The target is a clan AA aspartic protease from the TACK group, possibly a single domain of it.

Target sequence: MVVAVRLKIKTADEKEITVPAIANTGFESDKPEIIIPREVARNLGLSPKKLSAEATIEEYRGAGGKKFKAYTLKSTAKAWVVTEDREVGPVDVVLTVVYGEKDVLLSDKAIDALNLVLLKPGAGIWKFFDEPPEKTRESIKP

Starting minibinder sequence: MERVAVELDASDAEVEKLDDDDEDFYILTFRVKVNGKDRVVYVFVWKDDDGNIVYSHGGKKYKSKSNKVKIVLEVD

Predicted structure:
């Protein structure tokens, strides 16, 4: 079980998508950052040709020592968490495309900026920071 | 900050196809030394609508009819 939330992402050129995003990732970054997979990037119009002009590239070493590339957009995107009763945001975020990734992943700073509080992450229980102590919310199905 | 012109041979690059679905887009990875320091250089490669080979580095595009890739690097 993980904490997954419905996330709306809007790029600087106004392309928009709403997708499940994983909040308990352990993804450390200096900024609020969202990793997106190939399919999400495509739906946001982030083709390889566009990435060649608008992204920086870094190589990382993953599990098992395999190398992978991450394509980080130079422009700032916006993100919201959307629930049945609230839309929390916008938050300025860095978008990073990783072709081998399958999920949308929030960095720890993105979790903080979106006011997400993970109460029982193994059980998928969370709330917004501004909600009463007794409030709980459940993870969506990713 | 110093700018250094470098000529690279595409045959020396690690070649990776960027997207499997419907486009022939490639990324070339060069592992080179510039001023005694190891550098990793990434170059995107594709064909334009006219069939020309285009490569891109740092957001700048070039056309080539050879395996030579000429780029400008910024070094400390």
């Amino acid at each position: 079980m993980v904490v997954a939330v419905r996330l709306k992402i809007k790029t600087a050129d106004e392309k928009e998508i709403t997708v499940p995003a994983i909040a308990n990732t352990g993804f450390e970054s200096d900024k609020p950052e969202i990793i997106i997979p190939r399919e999400v990037a495509r739906n946001l119009g982030l083709s390889p040709k566009k990435l060649s002009a608008e992204a920086t590239i870094e190589e990382y070493r993953g599990a098992g020592g395999k190398k992978f590339k991450a394509y980080t957009l130079k422009s700032t995107a916006k993100a919201w968490v959307v629930t049945e009763d609230r839309e929390v945001g916008p938050v300025d975020v860095v978008l990073t495309v990783v072709y081998g990734e399958k999920d949308v992943l929030l960095s720890d700073k993105a979790i903080d900026a979106l006011n997400l509080v993970l109460l029982k992450p193994g059980a998928g229980i969370w709330k917004f920071f501004d909600e009463p102590p007794e409030k709980t919310r459940e993870s969506i199905k990713p | 900050m110093e700018r250094v012109a470098v000529e690279l041979d595409a045959s020396d690059a690690e070649v990776e196809k960027l997207d499997d679905d419907d486009e022939d887009f490639y990324i070339l990875t060069f592992r080179v030394k510039v001023n005694g320091k190891d550098r990793v250089v990434y170059v995107f490669v594709w064909k334009d609508d006219d069939g020309n080979i285009v490569y891109s580095h740092g957001g700048k595009k070039y056309k080539s009819k050879s395996n030579k890739v000429k780029i400008v690097l910024e070094v400390d």

All structures and effects on binding are computed rather than measured, with designs compared by a model's score for the interface.

## Design 1: position 19

Changing binder aspartate 19 to tryptophan gives a design inferior to the start by the score. Asp19 sits in a loop and forms a salt bridge with target Arg38, whereas the tryptophan variant cannot be placed reliably on the target. A bulky ring may be hard to accommodate in this loop.

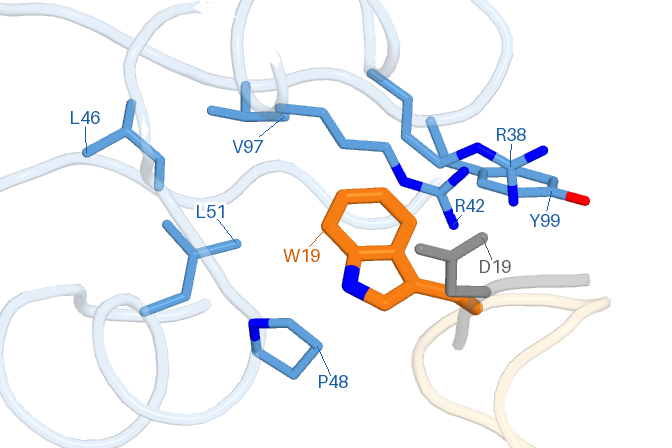
Binder aspartate 19 to tryptophan, with the old side chain gray, the new one orange, and target residues including Arg38, Arg42 and Pro48 blue. Only one of the repeated predictions is pictured each time, with dashes for its possible hydrogen bonds; only those that persist from model to model count as bonds in the text.

## Design 2: position 44

The substitution of binder phenylalanine 44 to tyrosine is inferior by the score. Phe44, on strand 4, rests against target Ser52, Ile57 and Tyr71. Tyrosine adds only a hydroxyl, yet the modelled complex becomes uncertain, perhaps because a polar group is costly to bury in this largely nonpolar patch.

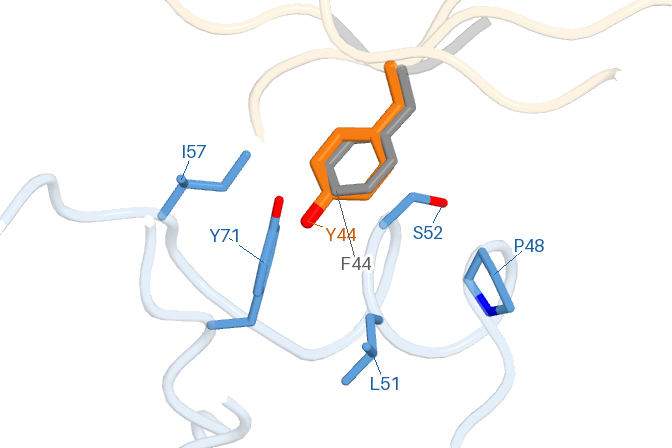
Binder phenylalanine 44 to tyrosine, beside target Ser52, Ile57 and Tyr71.

## Design 3: position 44

Binder phenylalanine 44 goes to asparagine, and by the score the result is inferior to the start. The ring that covers target Ile57 and Tyr71 gives way to a short polar amide, and no dependable arrangement emerges. The site appears to prefer a hydrophobic side chain.

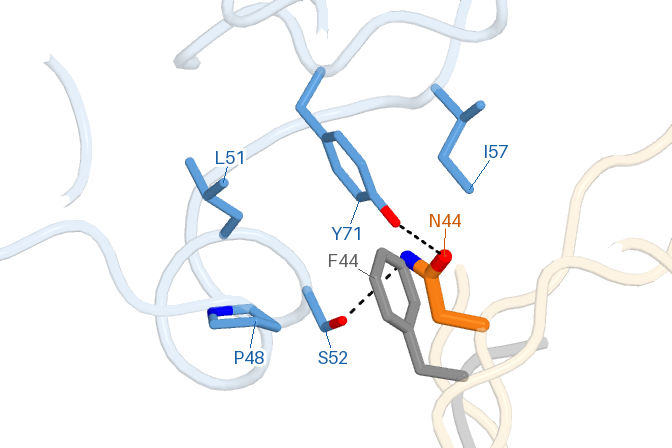
Binder phenylalanine 44 to asparagine, with target Ser52, Ile57 and Tyr71.

## Design 4: position 59

With binder glycine 59 changed to threonine, the design is inferior by the score. This loop glycine only grazes target Ser52 and Ala53, and the variant's placement is too uncertain to read contacts from. A branched side chain might crowd the target or strain the loop.

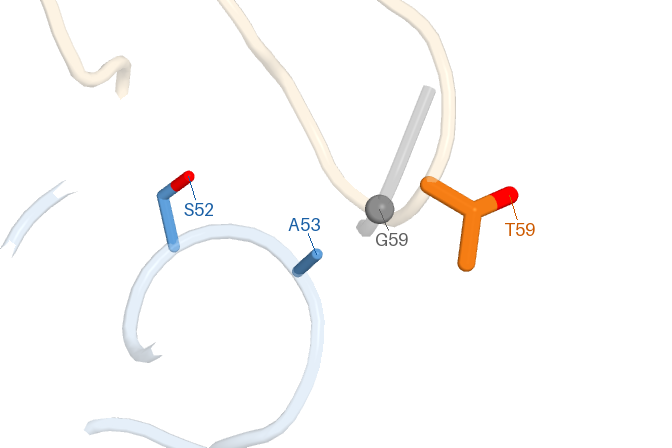
Binder glycine 59 to threonine, near target Ser52 and Ala53.

## Design 5: positions 29 and 44

Two binder substitutions, threonine 29 to alanine and phenylalanine 44 to tyrosine, are together inferior by the score. Thr29 on strand 3 lightly contacts target Lys69, while Phe44 lies against target Ser52, Ile57 and Tyr71. The variant has no convincing fit. Tyr44 is unfavorable alone, so the alanine evidently fails to rescue it, though its own effect is unknown.

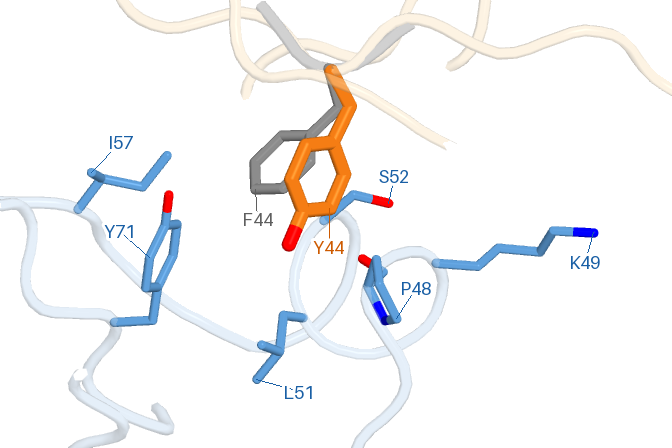
Binder phenylalanine 44 to tyrosine, overlaid on the earlier design's pose, near target Ser52, Ile57 and Tyr71.

## Design 6: position 56

By the score, binder serine 56 to asparagine is inferior to the start. Ser56, on strand 5, just reaches target Ser52, and with asparagine the model finds no trustworthy complex. So faint a contact explains little, although the longer polar amide may fit poorly here.

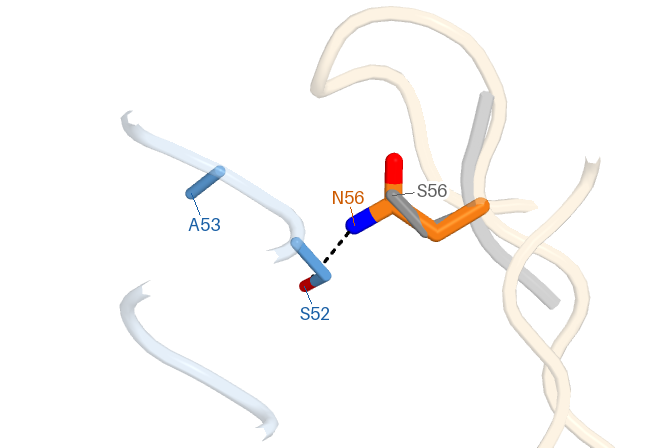
Binder serine 56 to asparagine, next to target Ser52 and Ala53.

## Design 7: positions 16 and 27

Combining binder glutamate 16 to isoleucine with isoleucine 27 to methionine is far inferior by the score. Glu16 on strand 2 forms a salt bridge with target Lys69, and Ile27 on strand 3 lies against that lysine and target Ile57. The variant docks without confidence. One substitution removes the lysine's charge partner and the other makes its packing partner more flexible, so either could contribute.

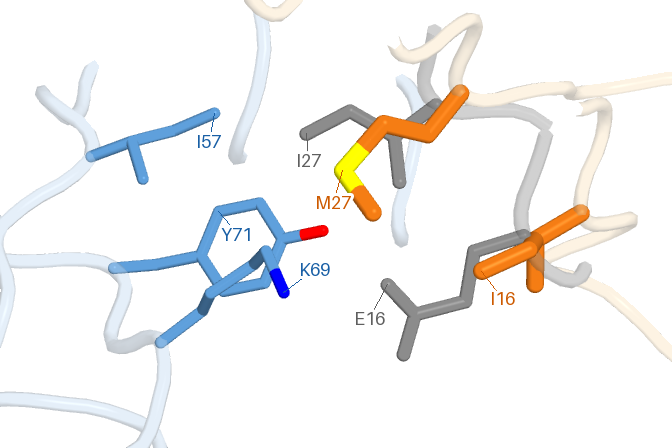
Binder glutamate 16 to isoleucine and isoleucine 27 to methionine, with target Ile57, Lys69 and Tyr71.

## Design 8: positions 16 and 18

Binder glutamate 16 changes to proline and leucine 18 to valine, and the design is far inferior by the score. Beforehand, Glu16 pairs with target Lys69 and the loop residue Leu18 nestles against target Pro48, Tyr71 and Tyr99. Afterward, no reliable contacts can be assigned. Proline removes the charge and tends to disrupt strands, while valine may be too short to fill the leucine's place.

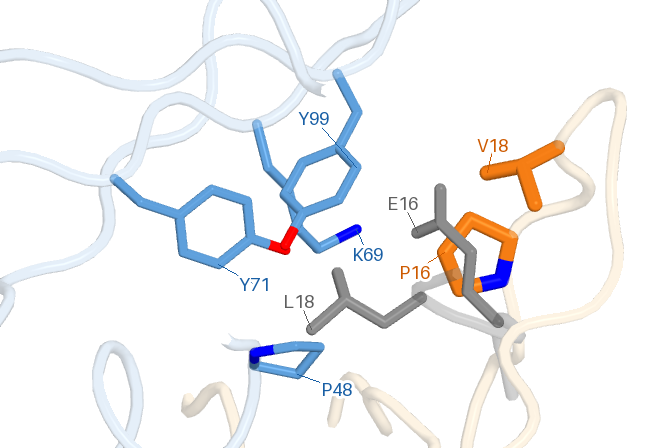
Binder glutamate 16 to proline and leucine 18 to valine, overlaid on the earlier design's pose, with target Pro48, Lys69, Tyr71 and Tyr99.

## Design 9: positions 18 and 25

Changing binder leucine 18 to arginine and phenylalanine 25 to leucine leaves the design greatly inferior by the score. Both original loop residues lean on target Pro48, with Phe25 also meeting target Lys49, and the variant's position is unresolved. Arginine plausibly suits the leucine's nonpolar site badly, especially on a surface rich in positive charge, but the two effects are not separated. The start remains the best design so far.

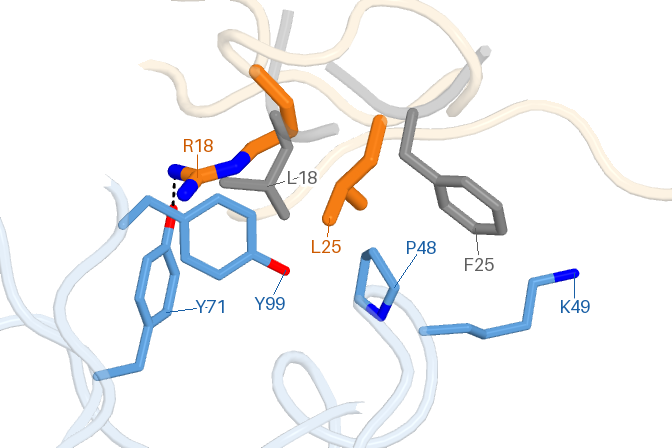
Binder leucine 18 to arginine and phenylalanine 25 to leucine, with target Pro48, Lys49, Tyr71 and Tyr99.

## Design 10: position 19

Changing binder aspartate 19 to glycine gives a design superior to the start by the score. The salt bridge from Asp19 to target Arg38 disappears, and Gly19 only brushes target Arg38 and Pro48.

The neighboring binder residues rearrange their contacts. The Leu18 backbone gains a hydrogen bond to target Arg38, Asp20 gains salt bridges to target Arg38 and Arg42, and Asp21 loses its bridge to Arg38. Glycine's backbone freedom probably lets the loop settle more favorably against the arginines, which would also fit the result with bulky tryptophan. Gly19 is carried forward.

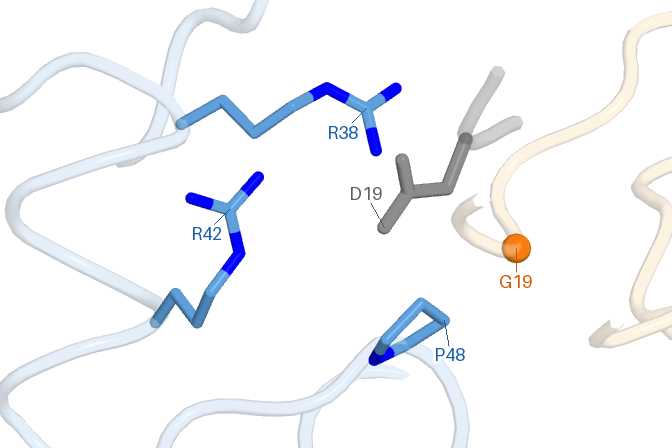
Binder aspartate 19 to glycine, near target Arg38, Arg42 and Pro48.

## Design 11: position 42

Binder tyrosine 42 goes to phenylalanine, and by the score the result is superior to the best design so far. Both rings lie against target Ile57 and Lys69 from strand 4, so the contacts do not explain the gain. Dropping the hydroxyl may make the ring easier to bury against the isoleucine and the lysine's hydrocarbon stem. Phe42 is kept.

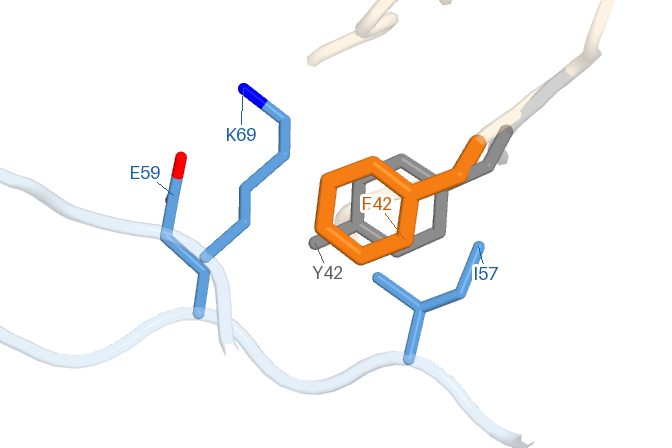
Binder tyrosine 42 to phenylalanine, beside target Ile57, Glu59 and Lys69.

## Design 12: positions 39 and 56

Two binder substitutions, arginine 39 to tyrosine and serine 56 to valine, are together superior by the score. Position 39 on strand 4 has no persistent contact with the target in either form. At position 56, a glancing touch on target Ser52 becomes real packing. A compact nonpolar group may suit this spot better than serine or asparagine, but valine is not tested alone. Both substitutions are carried forward.

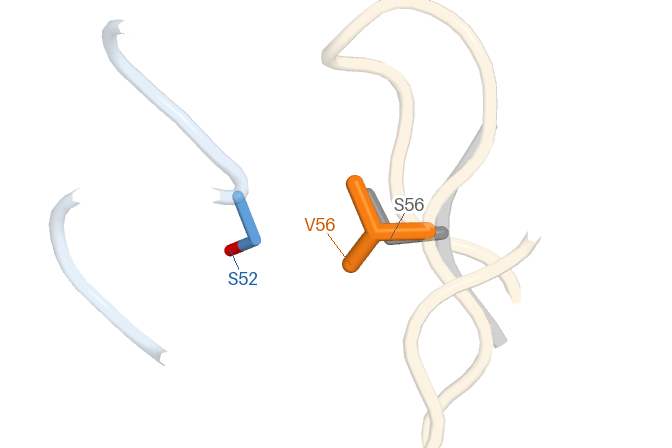
Binder serine 56 to valine, next to target Ser52.

## Design 13: position 57

With binder histidine 57 changed to tyrosine, the design is about level with the best design so far by the score. Neither side chain consistently reaches the target from this strand 5 position, which fits the lack of effect. His57 stays.

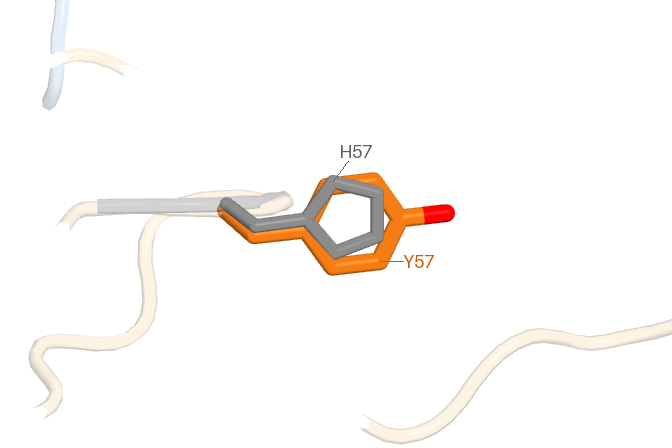
Binder histidine 57 to tyrosine, with no target residue near enough to draw.

## Design 14: positions 20 and 25

Combining binder aspartate 20 to glutamate with phenylalanine 25 to valine is far superior by the score. In this comparison Asp20 makes only marginal contact with target Arg38 and Arg42, despite the bridges seen earlier. Glu20, one methylene longer, lies along Arg38 and forms a salt bridge with Arg42. Val25 keeps the phenylalanine's contacts with target Pro48 and Lys49.

Elsewhere, binder Glu23 gains packing against target Pro48 and binder Trp46 regains it against target Ser52, while binder Ile27 loses its contact with target Ile57. Longer reach at position 20 and less bulk at position 25 may together seat the loop better, though their shares are unknown. Both are kept.

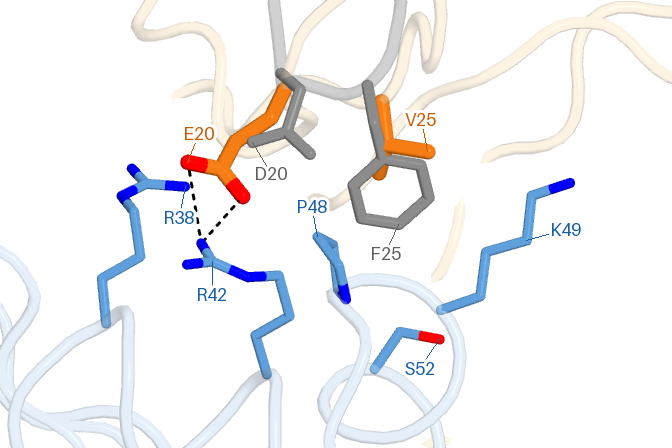
Binder aspartate 20 to glutamate and phenylalanine 25 to valine, with target Arg38, Arg42, Pro48 and Lys49.

## Design 15: positions 27 and 66

Changing binder isoleucine 27 to leucine and serine 66 to threonine leaves the score essentially unchanged. Leu27 rests on target Lys69 as isoleucine does, although the hydrogen bond that binder Thr29 now makes to that lysine is lost. Loop position 66 has no lasting target contact before or after. Neither substitution is adopted.

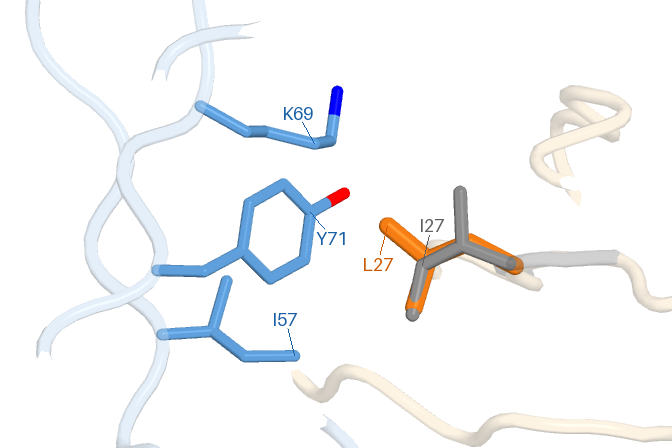
Binder isoleucine 27 to leucine, near target Ile57, Lys69 and Tyr71.

## Design 16: position 27

On its own, binder isoleucine 27 to leucine is comparable by the score to the best design so far. Packing against target Lys69 again persists while the hydrogen bond from binder Thr29 goes. Either isomer seems to serve, and that bond appears to matter little. Ile27 stays.

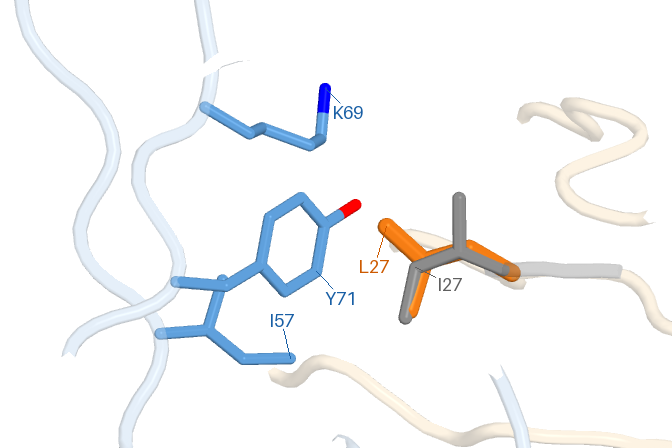
Binder isoleucine 27 to leucine, with target Ile57, Lys69 and Tyr71.

## Design 17: positions 19 and 44

Binder glycine 19 changes to valine and phenylalanine 44 to leucine, and the design is far inferior by the score. Gly19 skims target Pro48, and Phe44 sits against target Leu51, Ser52, Ile57 and Tyr71, but the variant yields no credible complex. Valine may restrict the loop, and leucine may fill the ring's site incompletely. Neither is tested alone, and both are dropped.

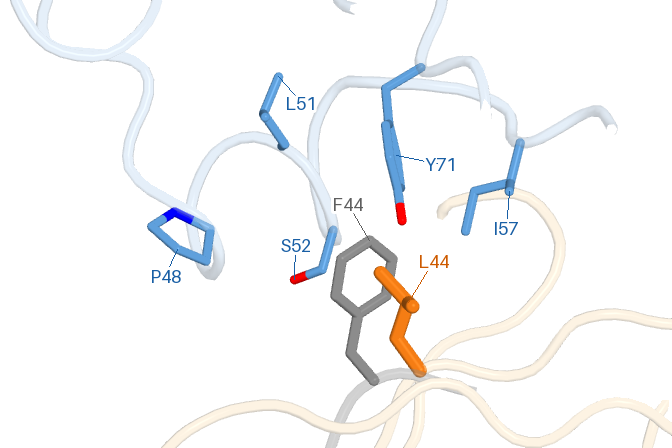
Binder phenylalanine 44 to leucine, among target Leu51, Ser52, Ile57 and Tyr71.

## What the predictions favor

The best design overall is design 14, which is far superior to the start by the score and has a confidently predicted interface. Its new residues are Gly19, Glu20, Val25, Tyr39, Phe42 and Val56.

Final sequence: MERVAVELDASDAEVEKLGEDDEDVYILTFRVKVNGKDYVVFVFVWKDDDGNIVYVHGGKKYKSKSNKVKIVLEVD

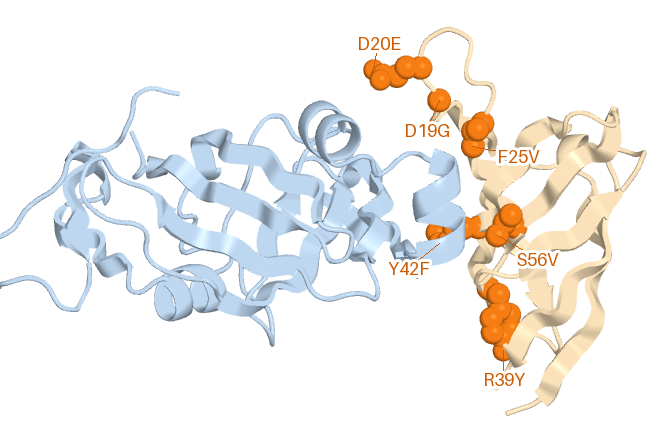
The final complex, with the target pale blue, the binder pale orange, and side chains that differ from the start as orange spheres.

The predictions favor a hydrophobic center. Binder Phe44 covers target Leu51, Ser52, Ile57 and Tyr71, and binder Phe42 meets target Ile57, Glu59 and Lys69, with phenylalanine preferred to tyrosine at both positions. Binder Leu18 fits against target Pro48, Tyr71 and Tyr99. Around these, the binder's compact Val25 and Val56 and aromatic Trp46 line the target's helical stretch from Pro48 to Ser52, and position 27 accepts isoleucine or leucine.

At the edges, the favored design sets acidic side chains against the target's basic ones, with binder Glu16 facing Lys69 and binder Glu20 facing Arg42. Binder Arg31 pairs with target Glu59 but also lies near the like charge of target Lys67, and is untested. Glycine is preferred at binder position 19, where it seems to let the neighboring backbone reach target Arg38.

For predicted binding, the things to avoid are polar groups at binder position 44, bulk at 19, asparagine at 56 and threonine at 59. Replacing Glu16 or Leu18 also looks risky, although that evidence comes only from paired substitutions.